# Varying a nanobody against an Lrp/AsnC protein

The target was an Lrp/AsnC ligand binding domain-containing protein from a Candidatus Bathyarchaeota archaeon.

Target sequence: MQISVYILVEVERGEPWQVASEISRIEGVKTAHAVTGQYDIIVYAELDSLETLKDVIKRIHAIEGVQHTQTAVCLP

Starting nanobody, numbered sequentially along the chain: EVQLVESGGGVVQPGGSLRLSCAASGFTDSDIKMYWYRQAAGIERELIASISITGRALYVDSVKGRFTISRDNSENTMYLQMNSLRAEDTGLYYCAALELSSLEDIITGLPKYWGQGTLVTVSS

Structure prediction before any mutation:
């Protein structure tokens, strides 16, 4: 069963494009865009399981400059 | 059981130094992101520094250049070296942790685990 998520990312640095590029290489991530507003990056991912979600979030937090994430799981 | 235990607080004169420690135990995974927060009297708890699972440090502007966060993954211990202390640094210092293997923690993005705090008093 596939789950779809949006991950809202805040970064310390004011140049989110490199972080967004690194996130886009993570398996399951479909898009990662630097955005205006309160968050710096919006990520869309399609994942096989909640275990895969944990791995994606772990990889995001390992990227230099990532301060905070919040995840919205899409409802069917 | 998950525990975070802070130590190293005390009374120091302005311009002085203190080194805080936070010993973490009971986590099932070493992939934890750790934080220092502080709370001055009458103010909400504020984040002052964090350290990623890869050792990368982030600081708020008011402590940059004066505080250094570090981490010993082999001992599961985080440190905060505080130099050039000022009266406004007085407060209760908390260690907090986000467990990246916890679904609740990764959805909210907020630390679930907190220590009881160690008091730092900078008094002239």
């Amino acid at each position: 069963m596939q789950i779809s998520v949006y991950i809202l990312v805040e970064v310390e640095r004011g140049e989110p494009w490199q972080v967004a590029s690194e996130i886009s290489r993570i398996e399951g991530v479909k898009t990662a865009h630097a955005v205006t507003g309160q968050y710096d990056i919006i990520v869309y991912a399609e994942l096989d399981s909640l275990e895969t979600l944990k791995d994606v979030i772990k990889r995001i937090h390992a990227i230099e400059g990532v301060q905070h994430t919040q995840t919205a799981v899409c409802l069917p | 059981e998950v525990q975070l235990v802070e130590s190293g607080g005390g009374v120091v004169q302005p311009g002085g130094s203190l080194r805080l420690s936070c010993a973490a135990s009971g986590f099932t995974d070493s992939d934890i992101k750790m934080y220092w927060y502080r709370q001055a009297a009458g103010i909400e708890r504020e984040l002052i520094a964090s350290i990623s699972i890869t050792g990368r440090a982030l600081y708020v502007d008011s402590v940059k250049g004066r505080f250094t966060i570090s981490r010993d993954n082999s001992e599961n211990t985080m440190y905060l070296q505080m130099n050039s202390l000022r009266a406004e640094d007085t407060g209760l210092y908390y260690c907090a942790a986000l467990e990246l293997s916890s679904l609740e923690d990764i959805i909210t993005g907020l630390p679930k685990y907190w220590g009881q705090g160690t008091l730092v008093t900078v008094s002239s």

All structures and changes in binding described here were computed, not measured.

## Trial 1: D31S

The sequence containing D31S was predicted to bind about as tightly as the starting design. In the binder's CDR1 loop, Asp31 formed a salt bridge with target Lys58. Serine lost the charge pairing but still lay against the lysine, suggesting that the bridge added little. The starting design remained the template, the best design so far and the basis for the next substitution.

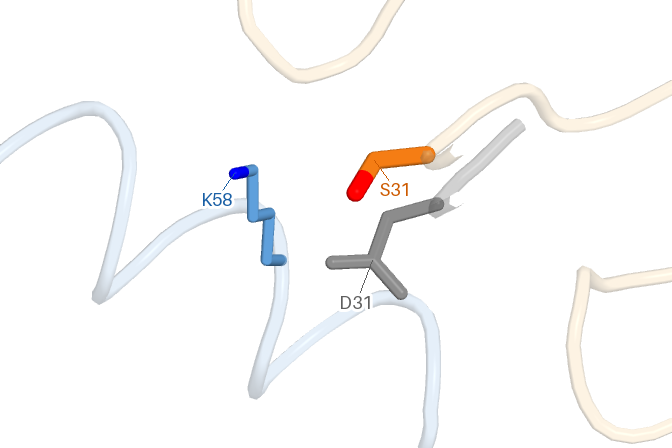
D31S beside target Lys58, with the old side chain in gray, the new one in orange and the target in blue. Each close-up shows one of several predicted models, with close polar atoms joined by dashes; a bond that most other predictions lack is treated as absent in the text.

## Trial 2: S101Y

The S101Y variant seemed, in the prediction, to bind less strongly than the template. Ser101, in the binder's CDR3, made a backbone hydrogen bond to target Lys54. The variant could not be placed reliably, so crowding by the larger tyrosine was only a possible explanation.

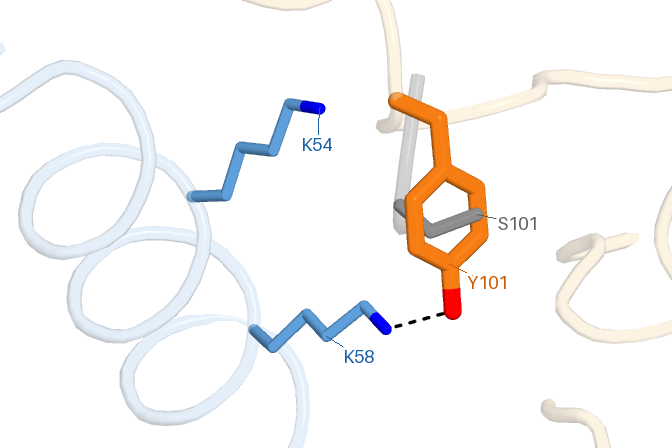
S101Y with target Lys54 and Lys58.

## Trial 3: L100N

Putting L100N in the nanobody gave a poorer predicted binder than the template. Its CDR3 residue Leu100 had rested against Lys58 and His61 on a target helix. Asparagine is shorter and polar, and probably could not replace that nonpolar packing, though its own contacts were uncertain.

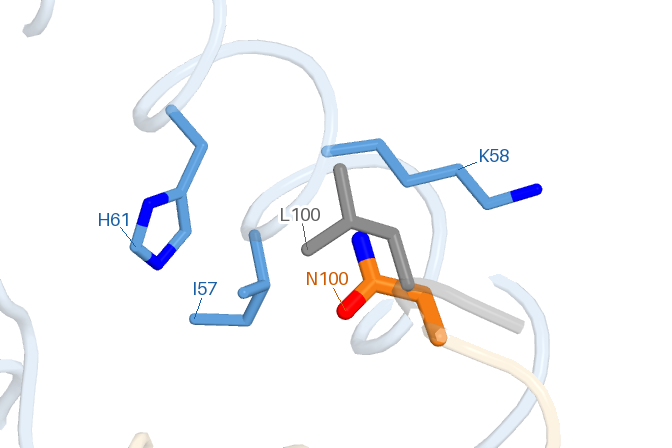
L100N with target Ile57, Lys58 and His61.

## Trial 4: L103Q

Against the template, L103Q came out weaker in predicted binding. Leu103 in CDR3 had met target Leu50, a pairing that shelters two greasy side chains from water. No dependable pose emerged for glutamine, but its polar amide would plausibly suit that surface less well.

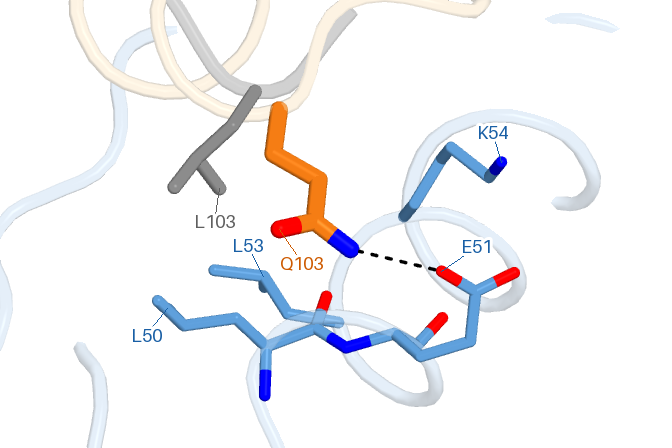
L103Q near target Leu50, Glu51, Leu53 and Lys54.

## Trial 5: I106T

The sequence containing I106T was predicted to bind more loosely. The binder's Ile106, also in CDR3, nestled against Leu53, Lys54 and Ile57 of the target helix. The variant's placement was unclear, but a smaller side chain bearing a hydroxyl probably covered this largely hydrophobic patch poorly.

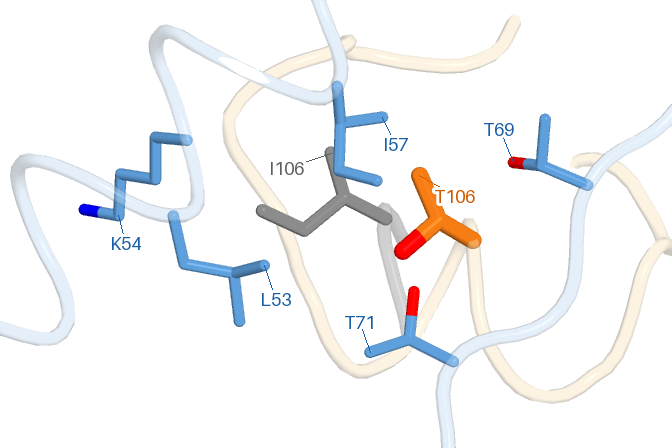
I106T laid onto the template's pose, with target Leu53, Lys54, Ile57, Thr69 and Thr71.

## Trial 6: S101W

As modelled, the S101W variant appeared to bind less strongly than the template. Its pose was too uncertain to tell whether the backbone hydrogen bond from binder Ser101 to target Lys54 survived. Together with tyrosine, tryptophan suggested that bulky rings did not suit this position.

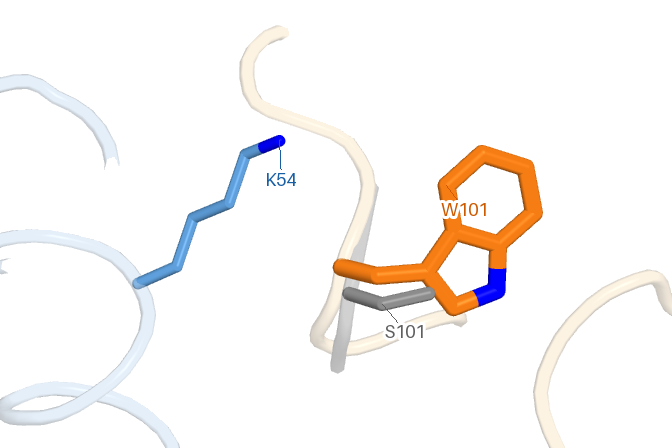
S101W beside target Lys54.

## Trial 7: L100T

With L100T, the nanobody was expected to be a poorer binder than the template. No trustworthy arrangement replaced the packing of binder Leu100 against target Lys58 and His61. Like asparagine, threonine may have been too short and polar. The template was still the starting design.

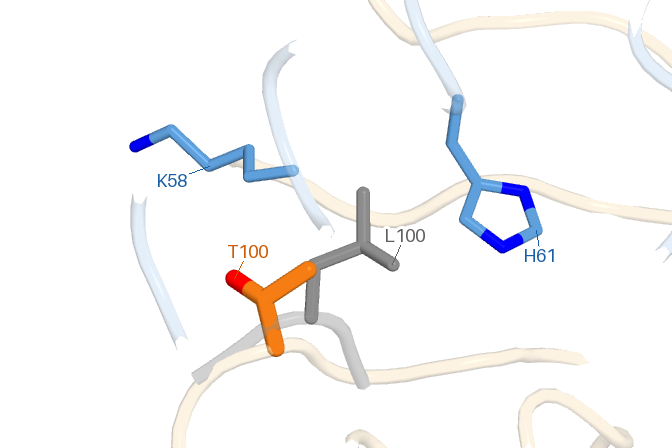
L100T with target Lys58 and His61.

## Trial 8: R56W

Compared with the template, R56W gave stronger predicted binding. Arg56, in the binder's CDR2, had formed a salt bridge with target Glu12 and leaned on target Glu64. Tryptophan gave up the bridge and kept the Glu64 contact. Its broad ring may have packed better in this setting, although the contacts alone did not explain the gain. R56W was carried forward.

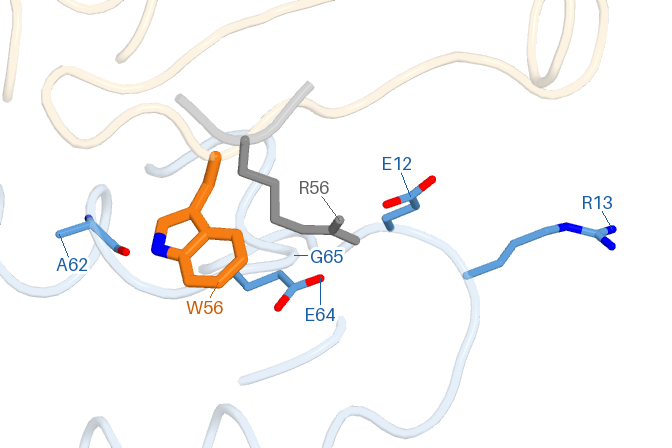
R56W among target Glu12, Arg13, Ala62, Glu64 and Gly65.

## Trial 9: G109Q

The sequence containing G109Q was predicted to bind far more loosely than the new template. Gly109 in CDR3 made a backbone hydrogen bond to His68 on a target strand. Lacking a side chain, glycine allows close approaches and unusual backbone angles. Glutamine may have prevented either, though the variant had no reliable pose to inspect.

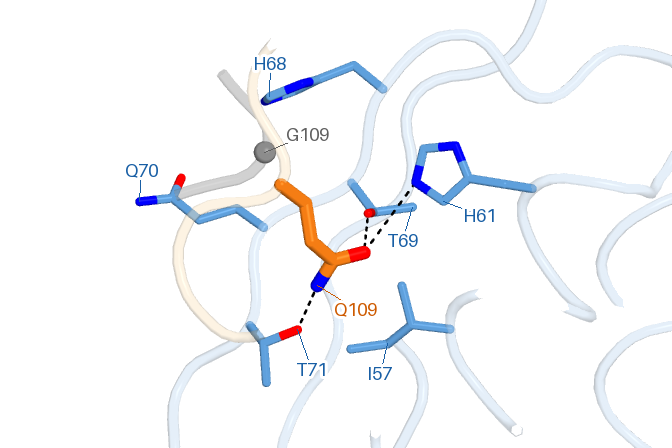
G109Q with target Ile57, His61 and the stretch from His68 to Thr71.

## Trial 10: T54V

The T54V variant seemed to bind more strongly than the template in the prediction. Thr54 in CDR2 had only grazed target Ala62, whereas valine packed against it. The substitution swaps a hydroxyl for a methyl with little change in shape, which probably made a better match for alanine's nonpolar side chain. T54V joined R56W in the template.

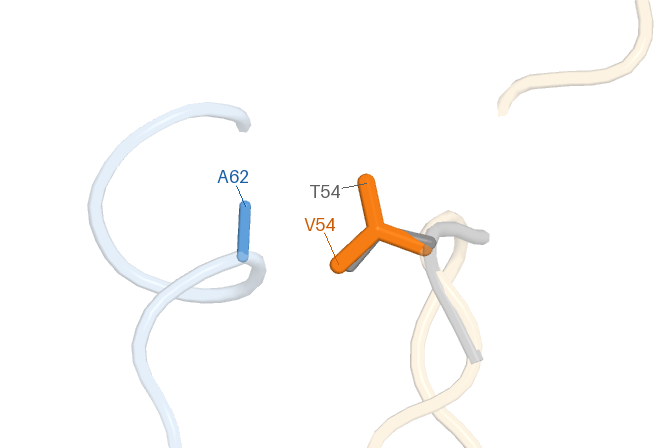
T54V beside target Ala62.

## Trial 11: G109S

G109S made for a poorer predicted binder than the template. In place of glycine's backbone bond to target His68, serine packed against target Thr69 and formed hydrogen bonds with it, including to its backbone.

Contacts shifted elsewhere too. Binder Asp29 gained a salt bridge to target Lys58, binder Leu100 reached target Ile57, and binder Ile107 gained a backbone hydrogen bond to target Gln70. However, binder Lys33 stopped packing against target His61, and binder Ser101 and Ile106 lost their backbone bonds to target Lys54 and Thr71, respectively. Even a small side chain apparently disturbed the loop's fit by more than the new contacts could repay.

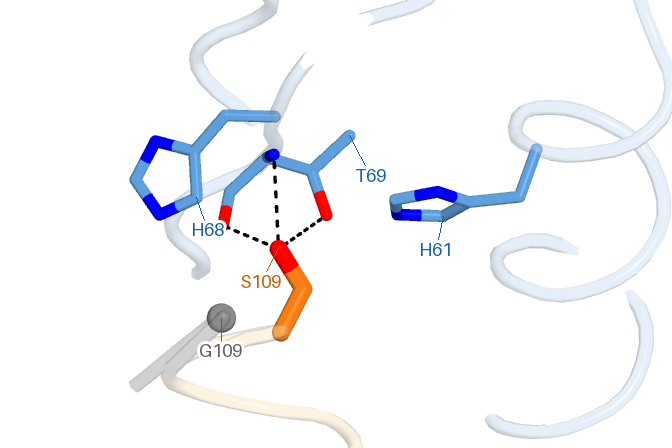
G109S with target His61, His68 and Thr69.

## Trial 12: L100P

Relative to the template, computed binding with L100P was far weaker. The binder's leucine had lain against target Lys58 and His61, but proline merely brushed target Lys54. Proline also restricts the backbone, so it may have distorted CDR3 in addition to removing the packing.

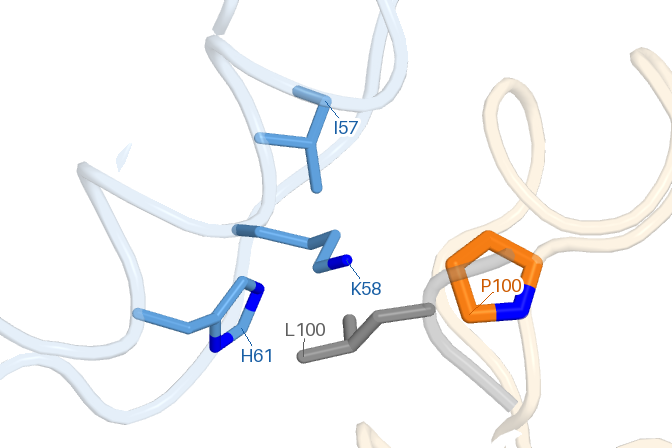
L100P with target Ile57, Lys58 and His61.

## Trial 13: S101W

The sequence containing S101W, this time alongside T54V and R56W, was predicted to bind far more loosely than the template. Binder Trp101 kept the backbone hydrogen bond that serine had made to target Lys54, so the contacts did not account for the drop. Bulk remained a plausible cause, consistent with the earlier trials here.

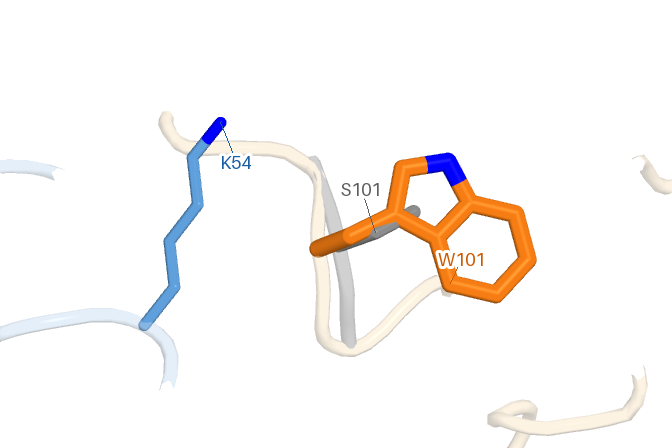
S101W next to target Lys54.

## Trial 14: I53H

The modelled I53H variant appeared to bind more strongly than the template. Ile53 in CDR2 had scarcely reached target Lys58. Histidine formed a hydrogen bond to that residue's backbone and settled against target Lys58, His61 and Ala62. A flat ring with polar nitrogens can pack and hydrogen-bond at once, which probably suited this end of the helix. I53H was added to the template.

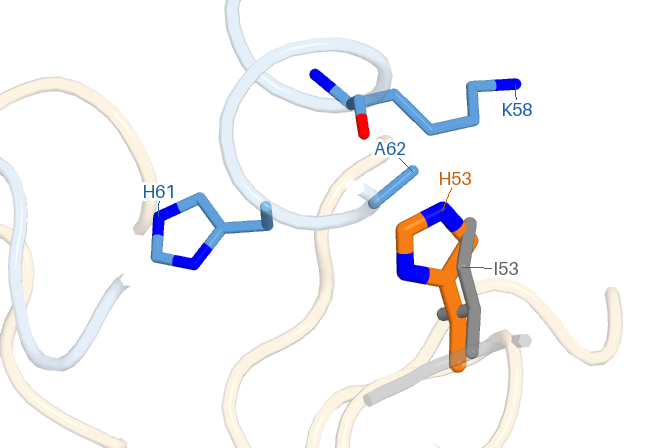
I53H with target Lys58, His61 and Ala62.

## Trial 15: L58W

With L58W, the nanobody was expected to be a poorer binder than the template. Its CDR2 residue Leu58 touched target Glu12, Gly65 and Gln67. Tryptophan kept the Glu12 and Gln67 contacts and added a hydrogen bond to Gln67, but lost Gly65. Leucine's close fit may have been worth more than the extra bond.

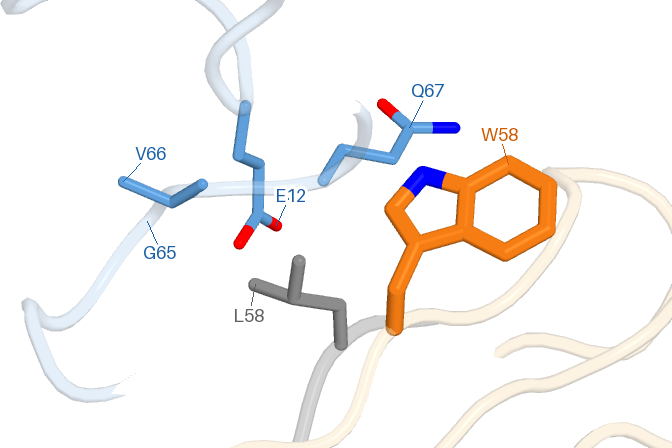
L58W among target Glu12, Gly65, Val66 and Gln67.

## Trial 16: W56R

Against the template, W56R was roughly equivalent in predicted binding. Both tryptophan and the restored arginine hydrogen-bonded to the backbone of target Ala62 and lay against target Glu64, with which arginine also formed a salt bridge. Tryptophan's earlier advantage may therefore have depended on binder positions 53 and 54, which had since changed. The template kept Trp56.

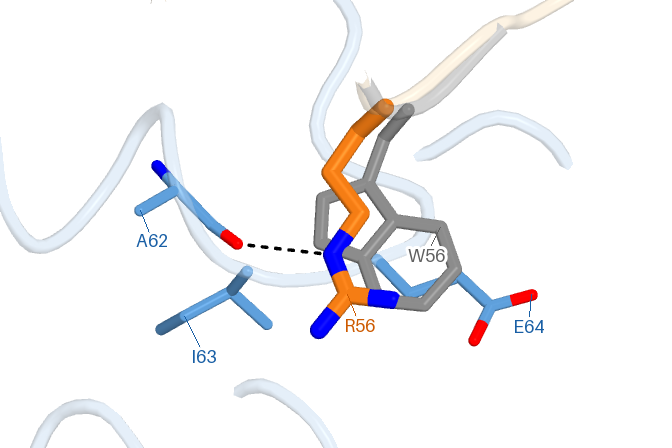
W56R with target Ala62, Ile63 and Glu64.

## What this target wants from a binder

The best design carried I53H, T54V and R56W, all in CDR2. It was predicted to bind far better than the starting nanobody, and its interface was modelled with confidence.

Final sequence: EVQLVESGGGVVQPGGSLRLSCAASGFTDSDIKMYWYRQAAGIERELIASISHVGWALYVDSVKGRFTISRDNSENTMYLQMNSLRAEDTGLYYCAALELSSLEDIITGLPKYWGQGTLVTVSS

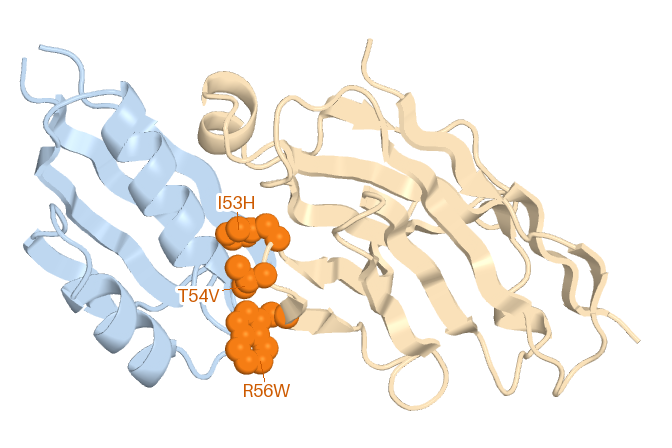
The final complex, with the target in pale blue, the binder in pale orange and the side chains changed by I53H, T54V and R56W as orange spheres.

In CDR3, the predictions favored hydrophobic side chains along the target helix: binder Leu100 on target His61, Leu103 on target Leu50, and Ile106 on target Leu53, Lys54 and Ile57. They also favored small residues, serine at 101 and glycine at 109, in a loop that made backbone hydrogen bonds to target Lys54, His68 and Thr71.

In CDR2, they favored histidine at 53 for packing and hydrogen bonding, nonpolar valine at 54, and leucine over tryptophan at 58. With those in place, either tryptophan or arginine served at 56. Elsewhere, the salt bridge from binder Asp31 appeared dispensable in the starting design. Binder Lys33 hydrogen-bonded to target His61, Val66 and Gln67, and binder Lys64 paired with target Glu12, but neither lysine was varied.

The predictions argued against polar replacements at binder positions 100, 103 and 106, proline at 100, large aromatic rings at 101, and even a small side chain at 109. Overall, they favored preserving the fit of CDR3 while bringing loosely engaged CDR2 side chains into closer contact around target Ala62.